The target was pyridoxamine 5'-phosphate oxidase from Acidimicrobiales.

Target sequence: MSIEVPISQLPDELARREFGYLVTVGDDARAHVIALRTRVVRGADGAVVLRFETGSGRASRNVAGRPTVTVVFPPVELPHTEAGDMTLIVDGVARIADGSIDDALDVTPTWAVLHRAAPPLDPPSTSPSSSSSPS

Starting minibinder: QNIDFDKLETPEQYASALFSIAFRYAKAFESPQEFGDFLMLAVAFVRLDHKGEEPSPELKKLAKEFGERIEKQAQ

All structures and binding outcomes described here were computed predictions, and none was tested by experiment.

## Step 1: F19W

The replacement F19W enlarged a helix 1 side chain that lay against target Val72, Thr87, Ile89 and His115. The variant was predicted to bind worse and was dropped. Trp19 exchanged His115 for Ala117, and binder Ala15 and Ser16 also lost hold of His115, suggesting that the larger ring disturbed the helix's seating.

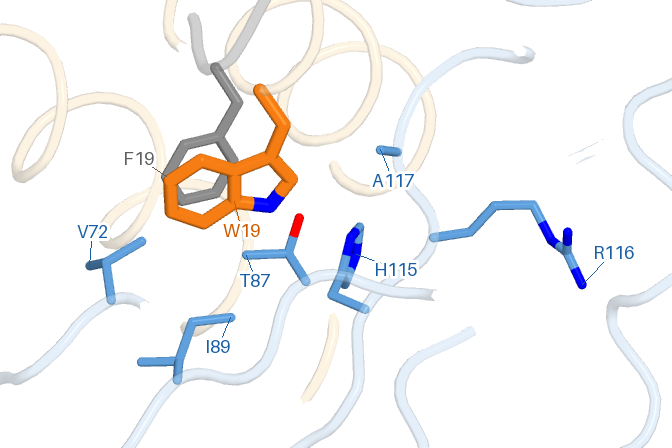
F19W, with the old side chain in gray, the new in orange, and target residues including Val72, Thr87, Ile89 and His115 in blue. Each close-up shows one of several predicted models, with close polar atoms joined by dashes; the text goes by what most predictions agree on, which may be fewer bonds.

## Step 2: R24N

R24N altered a helix 1 residue with no stable hold on the target. Computed binding was essentially unchanged, and Arg24 stayed. Asparagine also made no lasting contact, so the charge seemed dispensable.

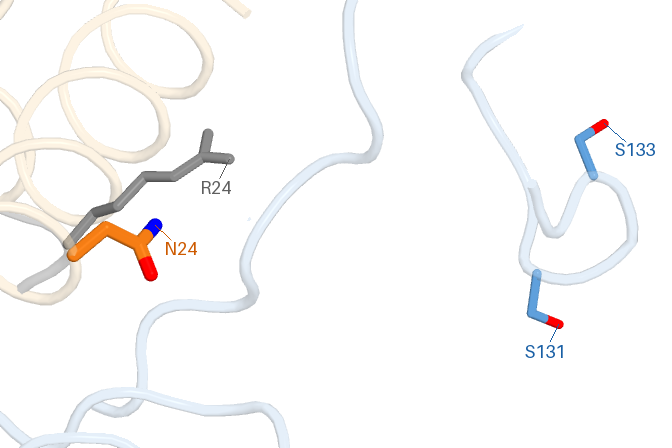
R24N, shown with target Ser131 and Ser133.

## Step 3: R47N

Arg47, in binder helix 2, formed a salt bridge with target Asp91, hydrogen-bonded to Thr70 and rested against Trp111. With R47N, computed binding went down sharply, and the variant was rejected. It could not be placed reliably on the target. Short, neutral asparagine presumably supplied neither the reach nor the charge this site required.

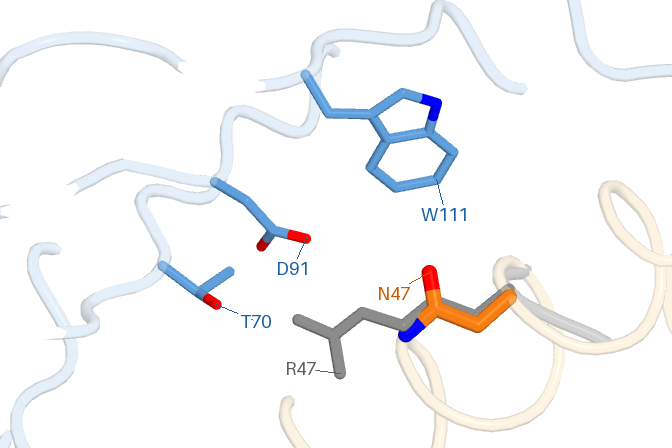
R47N laid onto the earlier design's pose, with target Thr70, Asp91 and Trp111.

## Step 4: E12I

E12I removed a helix 1 glutamate that touched target Met1 and hydrogen-bonded to its backbone. The variant scored level with the working design and was not kept. Ile12 lay against Met1 and His115, perhaps offsetting the loss of that hydrogen bond and another between binder Asp49 and target Ser2.

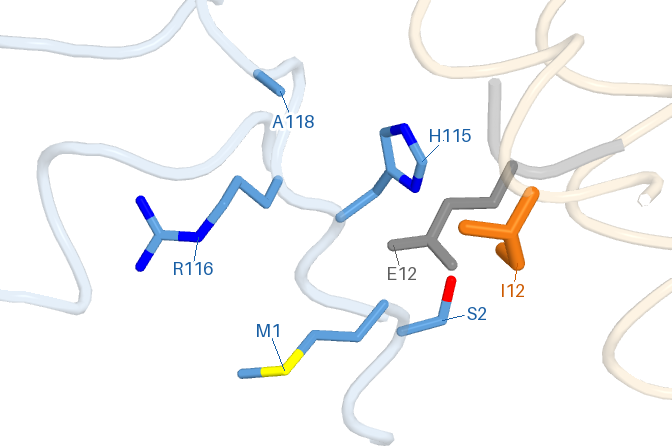
E12I, shown with target Met1, Ser2 and His115.

## Step 5: Q33M and V43W

This step changed helix 2 at Gln33, which grazed target Arg30 and Ala31, and at Val43, which sat against Thr70 and Ile89. The pair scored far below the working design and was discarded. Met33 settled against Arg30 and Ala31, while Trp43 extended to Asp91, Trp111 and Val113, hydrogen-bonding to Asp91. However, binder Met40 and Arg47 lost target Thr70, and Phe19 lost Thr87. The indole may have crowded Arg47's site, although neither replacement was tested alone.

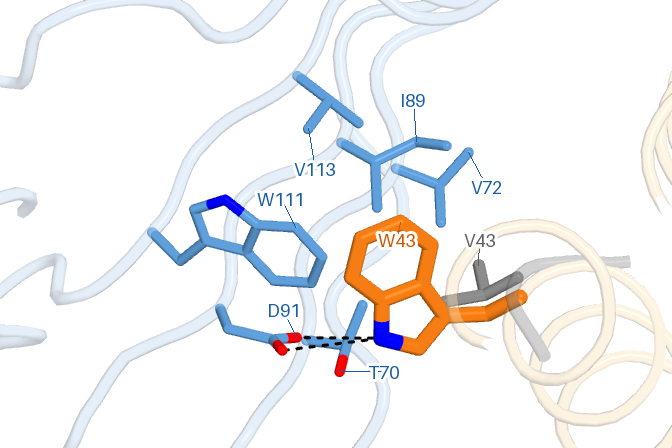
V43W, shown with target Thr70, Ile89, Asp91, Trp111 and Val113.

## Step 6: A26P

A26P put proline into helix 1, at a residue without sustained target contact. The variant was predicted to bind about as well, and Ala26 remained. Pro26 also stayed out of the interface. Proline often disrupts helices, but any distortion here apparently mattered little.

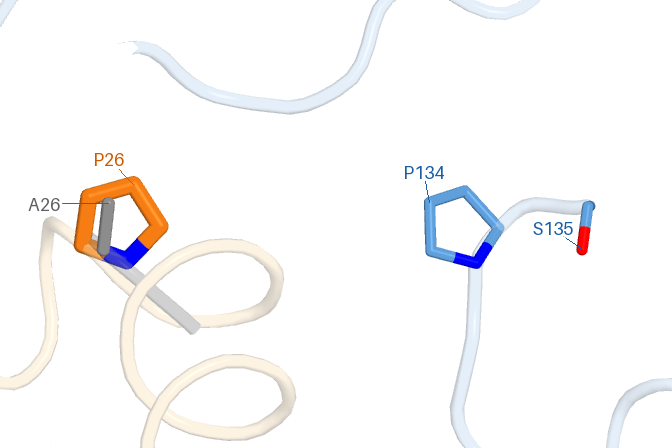
A26P, shown with target Pro134 and Ser135.

## Step 7: R24K and L39V

R24K revisited a non-contacting position, while L39V shortened a helix 2 residue resting on target Tyr21. The variant underperformed badly in silico and was set aside. Lys24 remained free, Val39 met Val72 instead of Tyr21, and binder Phe23 lost Val72. Since position 24 had tolerated asparagine, the shorter reach of valine was the likelier cause, though it was not isolated.

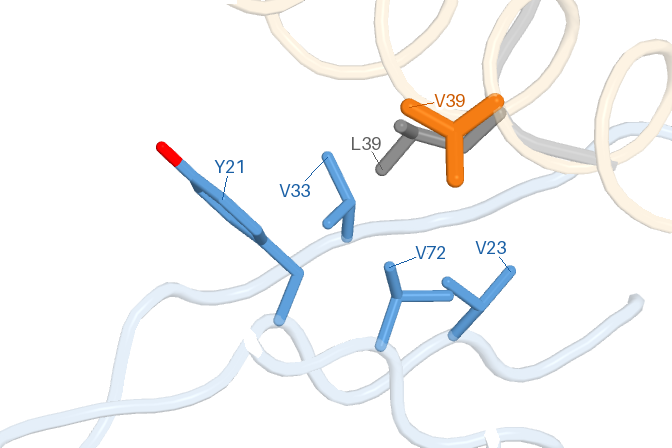
L39V, shown with target Tyr21, Val23, Val33 and Val72.

## Step 8: E12D and Q33N

Both replacements shortened a side chain by one methylene. Binder Glu12 had touched and hydrogen-bonded to target Met1, and Gln33 had brushed Arg30 and Ala31. Computed binding went up, and this became the working design. Asp12 retained only the hydrogen bond to the Met1 backbone, while Asn33 gained one to the Ala31 backbone. That bond was a plausible source of the gain, but the contributions could not be separated.

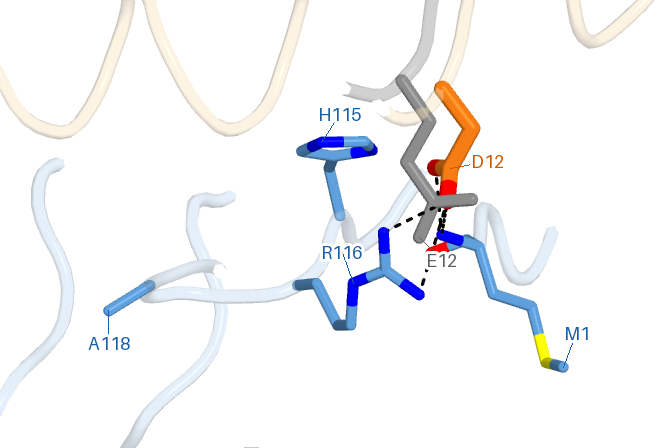
E12D, shown with target Met1, His115, Arg116 and Ala118.

## Step 9: G36A

G36A added a methyl group to helix 2 where glycine skimmed target Val23, Ala31 and Val33. Computed binding held steady, so Gly36 was retained. Ala36 fitted against Ala31 and Val33, and binder His50 gained a hydrogen bond to target Trp111, but binder Asp37 lost its bond to the Ala31 backbone. These changes may have cancelled.

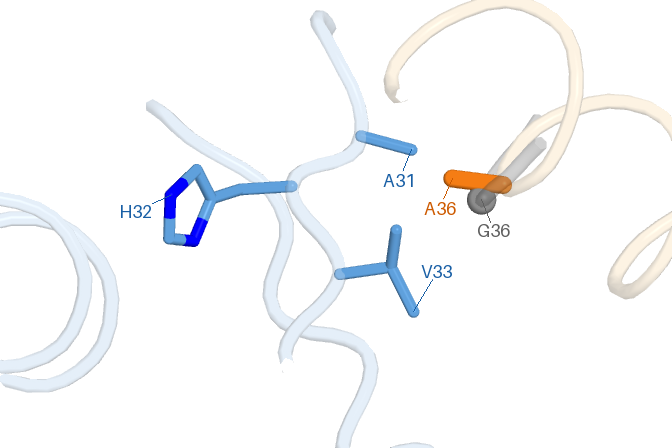
G36A, shown with target Ala31, His32 and Val33.

## Step 10: F19H

In the working design, Phe19 contacted target Thr87, Ile89 and His115. The F19H variant was predicted to bind much worse and went no further. His19 made only glancing contacts. Binder Ser16 gained a hydrogen bond to the target Arg116 backbone, but binder Asn33 and Val43 lost Ala31 and Thr70, respectively. Taken with F19W, this suggested a site suited to a nonpolar ring of phenylalanine's size.

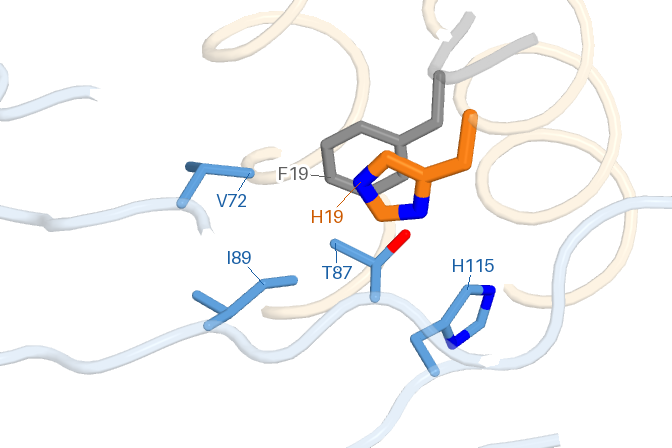
F19H, shown with target Val72, Thr87, Ile89 and His115.

## Step 11: F23Y and F35I

Binder Phe23, in helix 1, lay among target Tyr21, Pro74, Pro75 and Thr87, while Phe35, in helix 2, touched Tyr21 and Val33. F23Y with F35I scored far below the working design, which stayed in place. Tyr23 kept the prolines and hydrogen-bonded to Thr87, and Ile35 kept Val33, but both left Tyr21. Binder Ala15 also lost target His115. Uncovering Tyr21 was probably costly, whichever replacement mattered more.

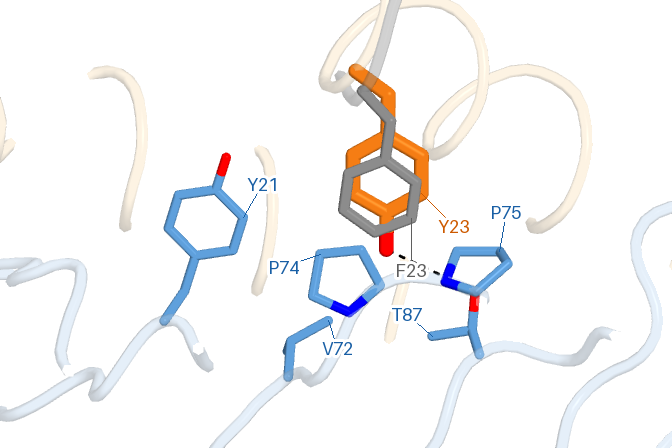
F23Y, shown with target Tyr21, Pro74, Pro75 and Thr87.

## Step 12: F23H

F23H changed only the ring lying among target Tyr21, Pro74, Pro75 and Thr87. Computed binding fell steeply, and Phe23 was kept. Like tyrosine, histidine held the prolines and hydrogen-bonded to Thr87 but abandoned Tyr21, and binder Asn33 lost its bond to Ala31. A polar contact seemed a poor substitute for hydrophobic packing here.

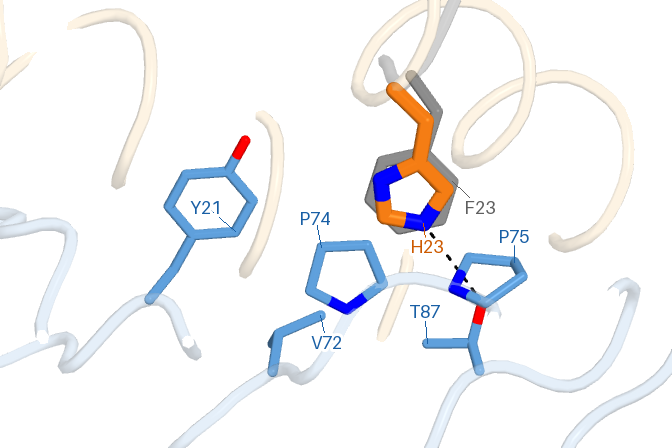
F23H, shown with target Tyr21, Pro74, Pro75 and Thr87.

## Step 13: Q1K

Q1K added a positive charge at the binder's N-terminus, which had no persistent target contact. The variant performed comparably in silico and was not adopted. Lys1 found no steady partner either, which probably explained the indifference.

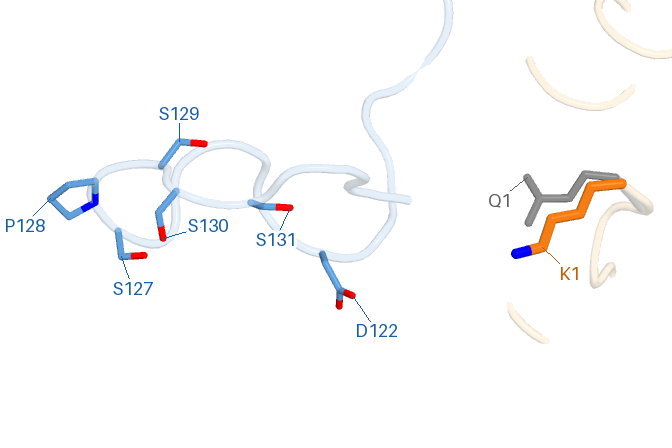
Q1K, shown with target Asp122 and Ser127 through Ser131.

## Step 14: H50V

H50V replaced a helix 2 histidine lying against target Glu4 and Trp111. The variant outperformed the working design in silico and took its place. Val50 kept both neighbours, while binder Gln13 gained contact with target Leu121, and binder Val46 with Val113. A compact nonpolar side chain may have suited the tryptophan surface and let the helices settle closer.

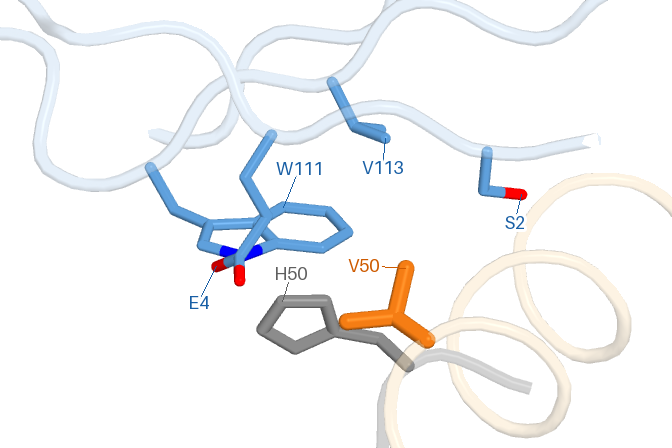
H50V, shown with target Ser2, Glu4, Trp111 and Val113.

## Step 15: L8Y

Leu8, in a binder loop, lightly touched target Leu121. L8Y left computed binding about the same and was not carried forward. Tyr8 merely brushed Pro120 and Leu121, and binder Gln13 lost Leu121, so the ring appeared to add little useful packing.

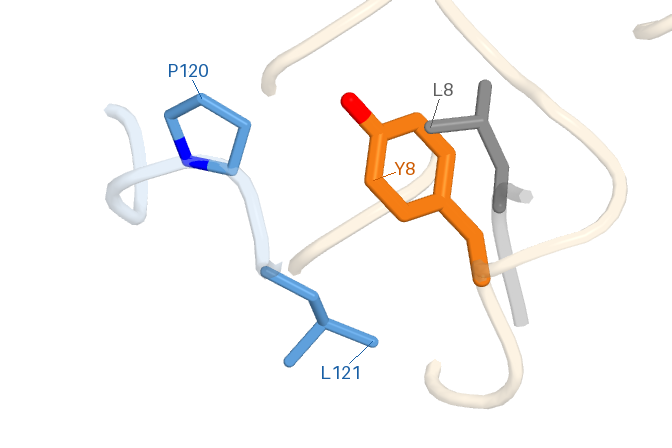
L8Y, shown with target Pro120 and Leu121.

## Step 16: D12S and F66R

D12S changed the residue hydrogen-bonded to the target Met1 backbone, and F66R a helix 3 residue outside the interface. The pair scored on a par with the working design, which was retained. Ser12 preserved the bond and Arg66 made no regular contact, though binder Gln13 lost Leu121. As with E12I, position 12 seemed not to need a negative charge.

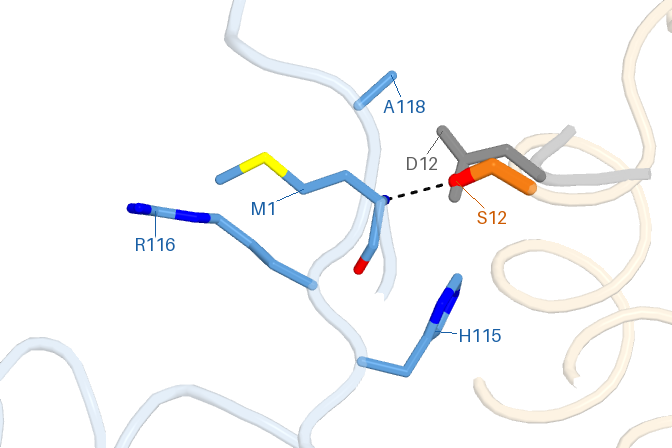
D12S, shown with target Met1, His115, Arg116 and Ala118.

## Step 17: R47A

R47A removed the side chain that engaged target Thr70, Asp91 and Trp111. The variant was predicted to bind far worse and was rejected. Ala47 held none of these partners, the binder shifted on the target, and its Asn33 and Val50 lost Ala31 and Glu4, respectively. Together with R47N, this suggested that arginine anchored the binding orientation.

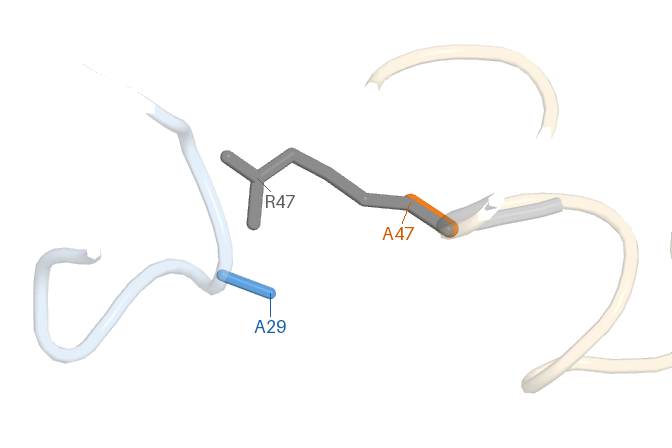
R47A, with the old binder laid onto the new pose and target Ala29 drawn.

## Step 18: L8F and A15Q

L8F altered the loop residue grazing target Leu121, and A15Q enlarged a helix 1 residue set against His115. The variant scored below the working design and was dropped. Phe8 had no stable contact, whereas Gln15 stayed against His115 and hydrogen-bonded to it. Binder Pro32 gained a backbone hydrogen bond with target Val33, but binder Val46 lost Val113 and Asp49 lost Ser2. Given the tolerance for Tyr8, glutamine's bulk was the more likely cause, although this remained unproven.

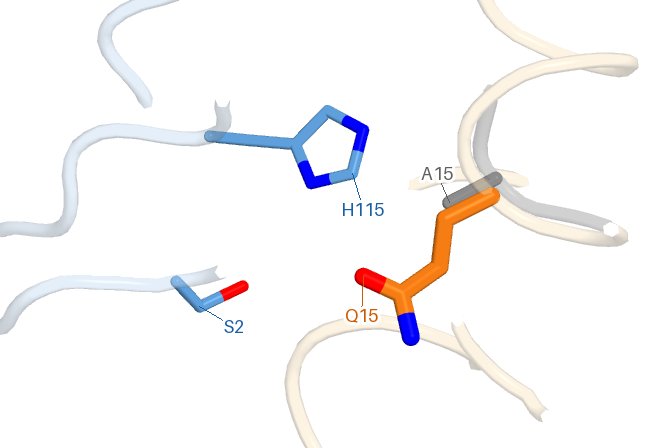
A15Q, shown with target Ser2 and His115.

## The final design and the target's preferences

The best design, from step 14, carried E12D, Q33N and H50V. It scored far above the starting minibinder and had a confidently predicted interface.

Final sequence: QNIDFDKLETPDQYASALFSIAFRYAKAFESPNEFGDFLMLAVAFVRLDVKGEEPSPELKKLAKEFGERIEKQAQ

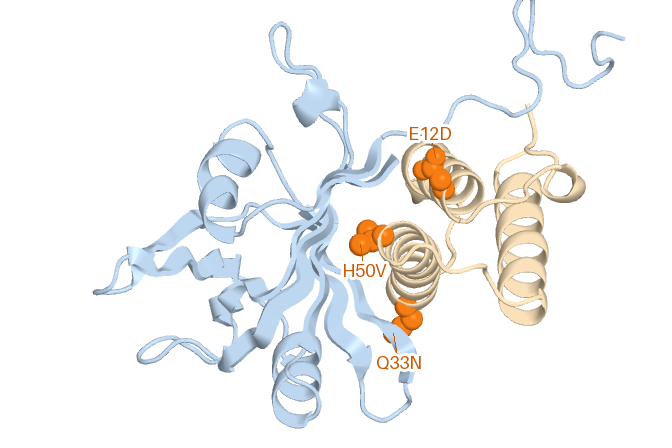
The final complex, with the target in pale blue, the binder in pale orange and side chains differing from the start as orange spheres.

The predictions favored a long, positively charged arginine at binder position 47, spanning target Thr70, Asp91 and Trp111. They favored phenylalanine at 19, against Thr87, Ile89 and His115, and at 23, between Tyr21 and the Pro74–Pro75 loop. Paired replacements suggested, less directly, keeping Phe35 and Leu39 on target Tyr21 and small side chains at 15 and 43.

Around this core, the predictions preferred compact, nonpolar valine at 50 and, as a pair, short polar residues at 12 and 33 bonding to the target backbone. Position 12 was nevertheless permissive, and binder positions 1, 8, 24, 26, 36 and 66 tolerated the replacements tried. The changes to avoid were shortening and neutralizing Arg47, introducing larger or more polar rings at 19 or 23, uncovering target Tyr21, and adding bulk that gained local contacts at the expense of neighbouring ones.